# Fitting a minibinder to the β-sheet face of TATA-box-binding protein 2

This site on TATA-box-binding protein 2 from Haloferax volcanii posed a mixed chemical problem. Its broad β-sheet exposed aromatic and aliphatic side chains among polar and charged ones, so a binder had to cover greasy surface without leaving buried polar groups short of partners.

Target sequence: MSGPADSIEIQNVVASTGIGQELDLEALADDLPGADFNPDNFPGLVYRTQDPKAAALIFRSGKIVCTGAKSIDDVHDALGIIFDKLRELKIPVDDEPEITVQNIVSSADLGHNLNLNALAIGLGLEDVEYEPEQFPGLVYRMDEPKVVILLFGSGKIVITGGKRTDDAETAVEEIVERIDALGLLG

Starting minibinder, 66 residues: MTEEQIIEGLIFLSVYDTMLKLGEVKIVLTPEQRKRLMKIIAEKNLNSKEGIIEFFKLVKEVVKEQ

Predicted structure:
């Protein structure tokens, strides 16, 4: 039987980059078809790519936040599209701007229902936040890799805080091992 | 609102959207509710490593405003 790591799906990658100069967002909105800029609502200009699907949030500082991508490769492809459009408008963009992955949100399925009350005690109260009247999941802080895991009674989990593609796999393997050592895995 | 605060808000909303996809929460947020949450996250300077439950409480409050 395949292990829980086979169920890992990247749900979103948030990344940032910068073009090293300030931008006139009003002018950019006029010159970039499909751009959405309403500074009363949001300080950045929003430009959506379609293939891959992502959103670029472009700020006056020249910083760009990319969100909505399902892989790191898609982040690079989407930002590449943005850089090319800026260059077409005669805005200087370095040949290969540095791209920083800020966070990867993933999901997985441990394949077993979980006793969250027992897990809150067994995983260590100093590493856990559990308020079942307010939130349906147990929040677990893992140090290595440095991530936060949301565990639900269904056995489904959310992993956030990863910056590398293998962080989620390592986290799933570690949490399964800890739950199994407590006798709480099924 | 700083770029760092915007990044944290996007992470929180991504976590929420993942819980929706998994069926662990039921309420779909409107665009207005998402904008409101971005502002509150920034005002409170929440970070996604420590503020997950606080964020969910804010979601419930924002949904009640409607």
């Amino acid at each position: 039987m395949s292990g829980p790591a086979d169920s890992i799906e990247i749900q979103n990658v948030v990344a940032s980059t910068g073009i090293g100069q300030e931008l006139d967002l009003e002018a950019l909105a006029d010159d970039l078809p499909g751009a959405d800029f309403n500074p009363d609502n949001f300080p950045g200009l929003v430009y959506r790519t379609q293939d891959p699907k992502a959103a670029a949030l472009i700020f006056r500082s020249g910083k760009i936040v990319c969100t909505g991508a399902k892989s790191i490769d898609d982040v690079h492809d989407a930002l590449g599209i943005i850089f090319d459009k800026l260059r077409e408008l005669k805005i200087p963009v370095d040949d290969e701007p540095e791209i920083t992955v800020q966070n990867i949100v993933s999901s997985a399925d441990l394949g077993h229902n979980l006793n969250l009350n027992a897990l809150a005690i067994g995983l260590g109260l100093e590493d856990v936040e559990y308020e079942p009247e307010q939130f349906p999941g147990l929040v677990y802080r893992m140090d290595e890799p440095k991530v936060v895991i949301l565990l639900f009674g269904s056995g489904k989990i959310v992993i956030t805080g990863g910056k590398r593609t293998d962080d989620a796999e390592t986290a799933v393997e570690e949490i399964v091992e800890r739950i199994d050592a407590l006798g709480l895995l099924g | 609102m700083t770029e760092e605060q915007i990044i944290e808000g996007l992470i929180f909303l991504s976590v929420y959207d993942t819980m929706l996809k998994l069926g662990e929460v039921k309420i779909v947020l409107t665009p207005e509710q998402r904008k409101r949450l971005m502002k509150i996250i920034a005002e409170k300077n929440l970070n996604s490593k420590e503020g997950i439950i606080e964020f969910f409480k804010l979601v419930k409050e924002v949904v009640k405003e409607q």

All structures and binding outcomes here came from a predictive model, and none was measured.

In the starting complex, the binder's helix 1 ran along the sheet, while helix 3 covered the region around target F135. Mutations always refer to the binder. Each step was made on, and compared with, the best design up to that point, called the parent sequence.

## 1. T18S+F56N+K60H

T18S+F56N+K60H ranked worse than the starting design, which remained the parent sequence. Binder T18 had rested on target Q11 and V158, while in helix 3, F56 had covered target Q134, F135 and P136, and K60 had hydrogen-bonded to Q134. The model could not place the mutant reliably. Losing the aromatic ring was a plausible cause, but the three mutations were not separated.

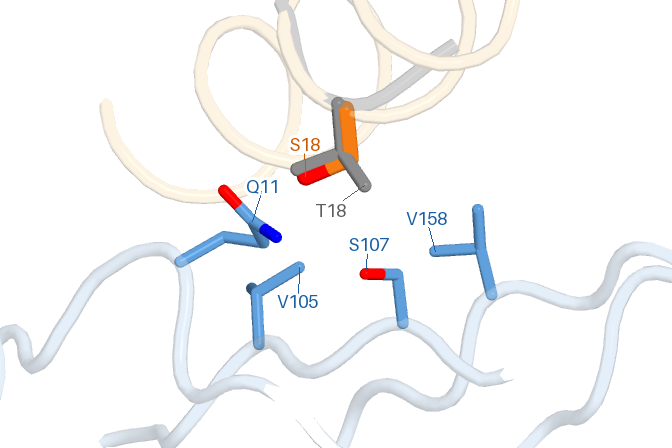
T18S beside target Q11, V105, S107 and V158, with the old side chain gray, the new one orange and target residues blue. Dashes in these pictures mark polar contacts in a single prediction; some don't hold up in repeat predictions, and the text doesn't count them.

## 2. F56E+K57E

Computed binding went down with F56E+K57E, and the pair was dropped. It removed both the ring lying against target F135 and P136 and the lysine that formed a salt bridge with target E131. No dependable pose emerged, but carboxylates would presumably suit neither a hydrophobic patch nor an acidic neighbor.

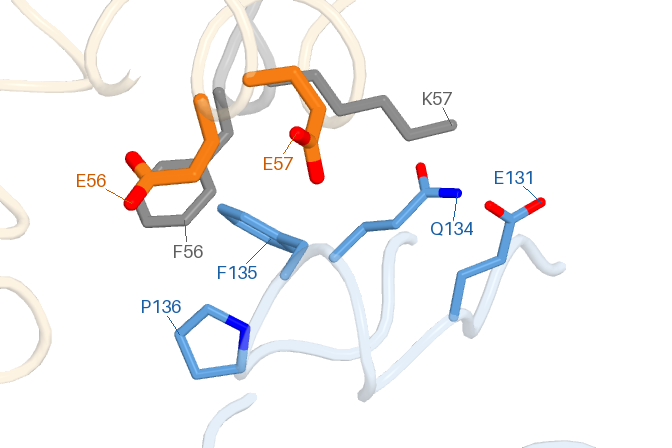
F56E+K57E near target E131, Q134, F135 and P136.

## 3. M19V

M19V ranked far higher and entered the parent sequence. This helix 1 residue touched target F135 and F152 both before and after, so the gain came without new partners. A shorter, less flexible side chain may have let the helix settle more comfortably. In helix 3, I52 lost contact with target F135, and K60 moved its hydrogen bond from the target backbone at Q134 to that at E133.

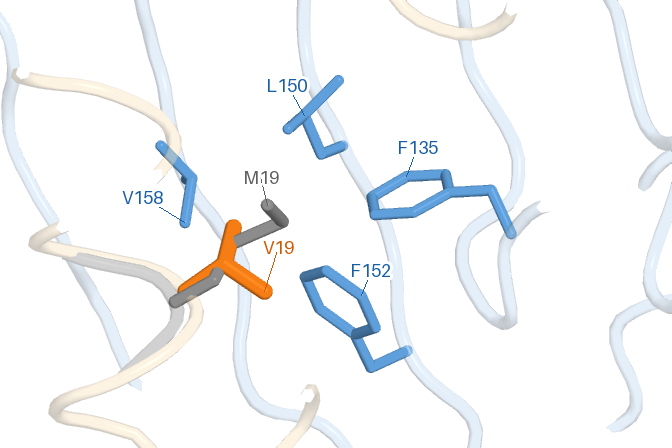
M19V among target F135, L150, F152 and V158.

## 4. K49E

K49E was predicted to weaken binding and was not kept. The lysine, in the loop before helix 3, had only grazed target R141 and V148. Glutamate formed a salt bridge with target K146, and both it and binder E50 gained backbone hydrogen bonds to target R141. These apparently favorable contacts did not explain the decline.

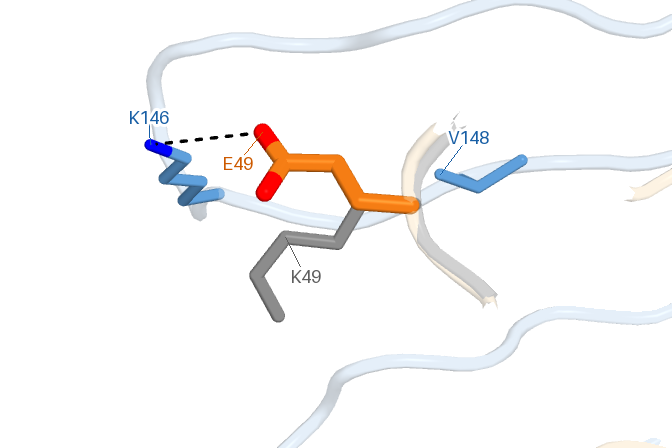
K49E next to target K146 and V148.

## 5. V15I+V19L+I52M

With V15I+V19L+I52M the design ranked far lower, leaving the parent sequence unchanged. Each larger residue kept its target partners: V105 and T160 for position 15, F135 and F152 for 19, and V139 and L150 for 52. Binder K60 lost its hydrogen bond to target Q134. The added bulk may have crowded an already filled interface, though no single mutation could be blamed.

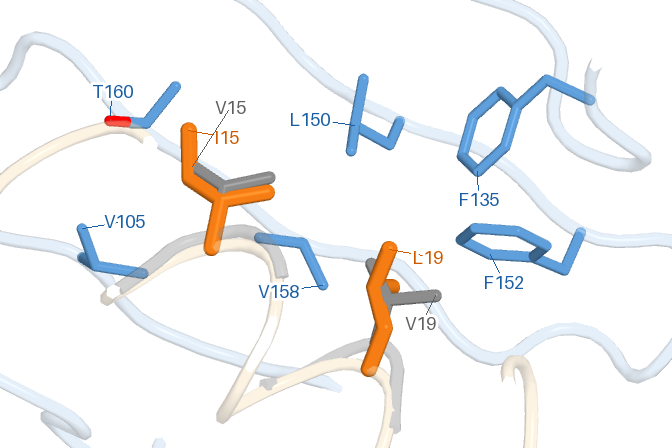
V15I+V19L facing target V105, F135, L150, F152, V158 and T160.

## 6. K26P+K49E

K26P+K49E ranked better, and both mutations were carried forward. Binder E49 again paired with target K146, while loop position 26 had no lasting target contact as either lysine or proline. Since K49E alone had lowered the rank of the same parent sequence, the difference pointed to K26P. Proline restricts the backbone and may have steadied the loop after helix 1.

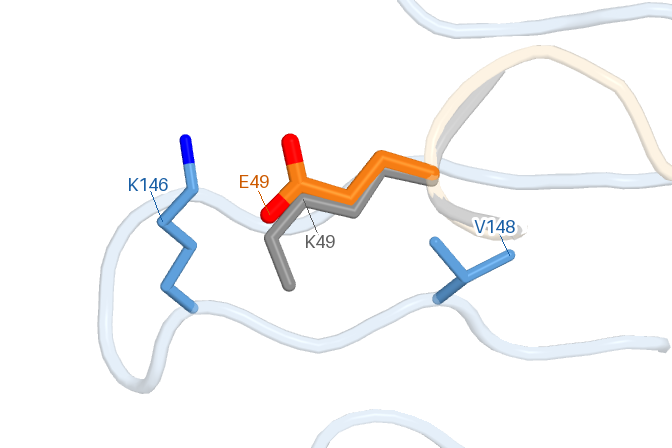
K49E with target K146 and V148.

## 7. I6V+E32K+K35L

By the model, I6V+E32K+K35L was far less likely to bind, so it was discarded. Binder V6 still met target F42 and F59. In helix 2, position 32 stayed clear of the target, and L35 leaned on target N41, which lysine had only brushed. Binder K21 gained a salt bridge to target E9, but binder S14 lost target V105, and binder V25 left target F135 and P136. The responsible mutation was unclear from this step alone.

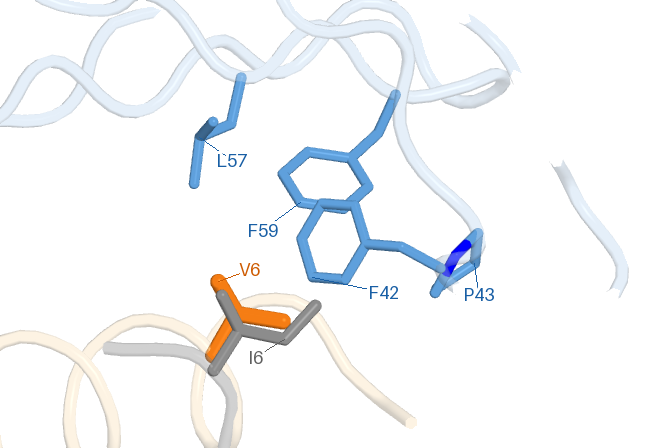
I6V beside target F42, P43, L57 and F59.

## 8. V28P+K35L

V28P+K35L ranked lower, and the parent sequence stood. Loop position 28 made no consistent target contact before or after. Binder L35 again settled against target N41, and binder V25 again lost target F135 and P136, which cast suspicion on the shared mutation.

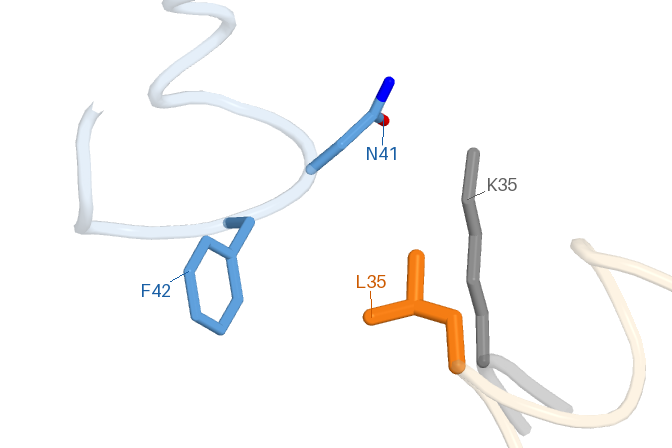
K35L near target N41 and F42.

## 9. K35L

On its own, K35L sent computed binding sharply down and was rejected. The same trade appeared: closer contact with target N41, but none between binder V25 and target F135 or P136. Leucine cannot hydrogen-bond through its side chain to an asparagine, and it may have shifted the binder enough to loosen packing elsewhere.

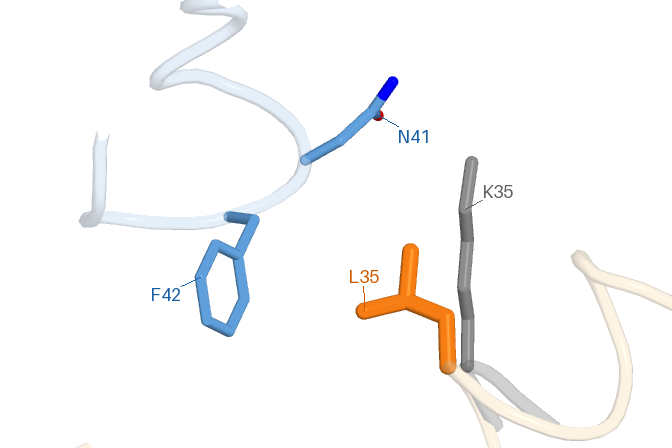
The single mutation K35L alongside target N41 and F42.

## 10. L10F+I11F

L10F+I11F ranked far worse and was set aside. In the middle of helix 1, F10 kept leucine's contacts with target L57 and T67, while F11 retained target N103 and added T160. Binder T18 reached target V105 and binder K21 paired with target E9, but binder V15 lost V105 and binder V25 lost target F135 and P136. The two rings probably disturbed how the helix sat on the sheet.

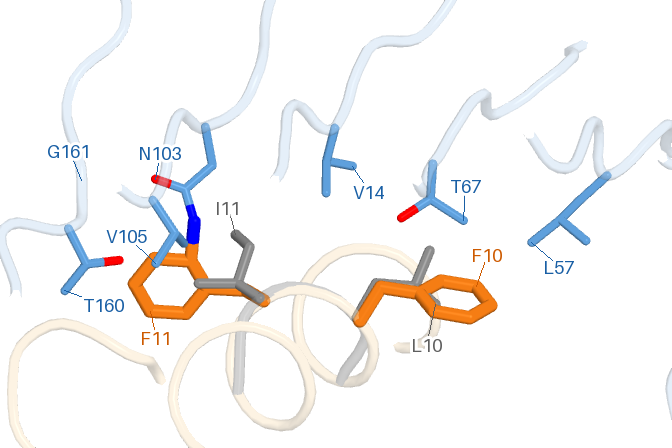
L10F+I11F over target V14, L57, T67, N103, V105 and T160.

## 11. L13F+V19A+E49Q

L13F+V19A+E49Q was predicted to strengthen binding and became the parent sequence. Position 13 had no stable target contact in either form. A19 gave up valine's packing and only skimmed target F152 and V158, while Q49 exchanged the salt bridge to target K146 for a backbone hydrogen bond to target R141.

Binder V15 now reached target L150, although binder V25 lost target P136. A smaller residue 19 and an uncharged residue 49 both fitted earlier results, but the credit could not be divided.

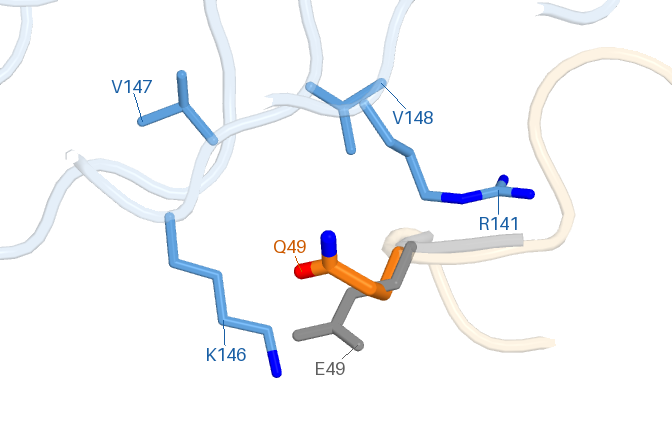
E49Q beside target R141, K146, V147 and V148.

## 12. I6M+T18G

Computed binding fell steeply with I6M+T18G, and neither mutation was retained. Binder M6 added target P43 to the existing F42 and F59 contacts. G18 scarcely reached target Q11 and V158, where threonine had fitted, and binder K35 lost a hydrogen bond that it had by then formed with target N41. Glycine could have cost both packing and helix stability, though methionine may also have contributed.

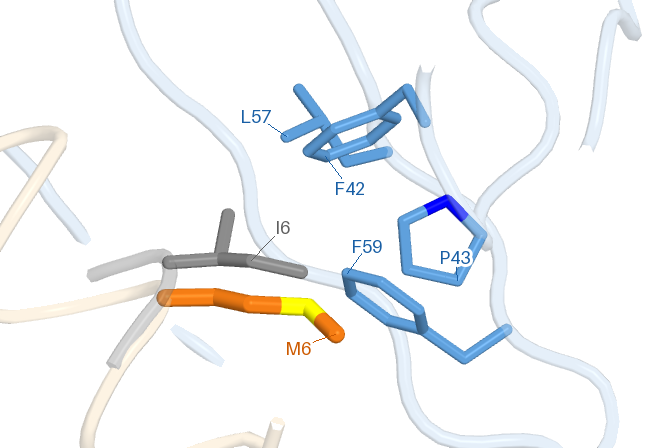
I6M against target F42, P43, L57 and F59.

## 13. L10R+I11H

L10R+I11H ranked much lower than the parent sequence and went no further. Arginine made only glancing contact with target F42, L57 and T67, giving up leucine's packing on the latter two. Binder H11 hydrogen-bonded to target N103 and touched V14 and Q102, but binder I7 and V15 lost target Q102 and V105, respectively. A charge on this largely nonpolar patch plausibly cost more than the hydrogen bond returned.

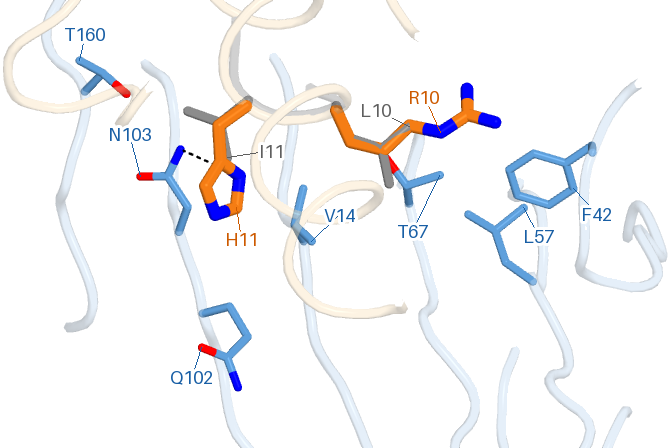
L10R+I11H among target V14, F42, L57, T67, Q102 and N103.

## 14. I6L+A19D

The model rated I6L+A19D far less likely to bind, and the parent sequence was kept. Binder I6 had lain against target F42 and F59, and A19 had sat near target F152 and V158. The mutant's placement was too uncertain to read contacts from. Burying aspartate among hydrophobic residues seemed the likelier problem, but I6L was not tested alone.

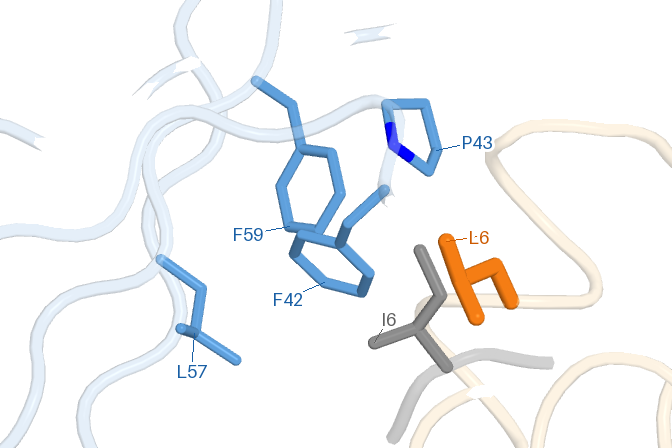
I6L next to target F42, P43, L57 and F59.

## 15. I6V+F13L

Computed binding went up with I6V+F13L, and both were adopted. Valine preserved the contacts with target F42 and F59, while position 13 returned to leucine, still without a steady target partner. Binder I7 gained target V14, binder F56 gained target L150, and binder K60 hydrogen-bonded to target Q134.

Trimming residue 6 may have improved the seating, although F13L could have mattered too. The result also suggested that I6V had not been the main liability in step 7.

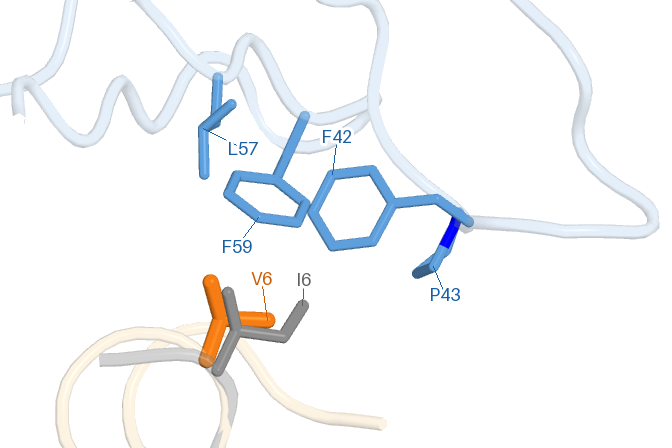
I6V with target F42, P43, L57 and F59.

## The resulting design and what this target wanted

The best design came from step 15. It ranked far better than the start and differed from it by I6V+M19A+K26P+K49Q.

Final sequence: MTEEQVIEGLIFLSVYDTALKLGEVPIVLTPEQRKRLMKIIAEKNLNSQEGIIEFFKLVKEVVKEQ

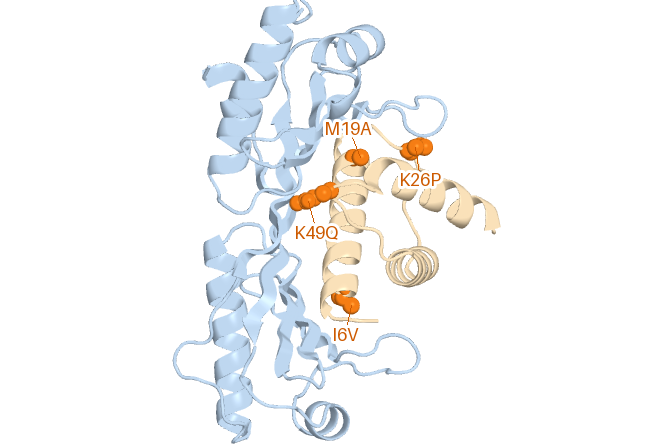
The whole final complex, with the target pale blue, the binder pale orange and the side chains of I6V+M19A+K26P+K49Q as orange spheres.

The predictions favored a helix 1 lined with modest aliphatic side chains. Binder V6 met target F42 and F59, and binder I7, L10, I11 and V15 covered the sheet around target V65, L57, N103 and V105, respectively. Position 19, near target F152, did best when small and nonpolar. Polar residues completed this face, with binder E3, S14, K21 and E24 pairing with target S61, N12, E9 and S154, and binder T18 resting on target Q11 and V158.

In helix 3, the favored designs kept hydrophobic I52, I53 and F56 over target F135, V139 and L150, with lysines at 57 and 60 for target E131 and Q134. They also had proline in the loop at 26 and lysine at 35, beside target N41.

The clearest single mutation to avoid was K35L, and K49E alone also ranked worse despite its salt bridge. From combined mutations only, the predictions disfavored extra bulk at 10, 11, 15, 19 and 52, charge at 10, 19 and 56, and a shorter side chain at 18. Overall, they favored a close fit along the whole sheet over extra contacts at any one position.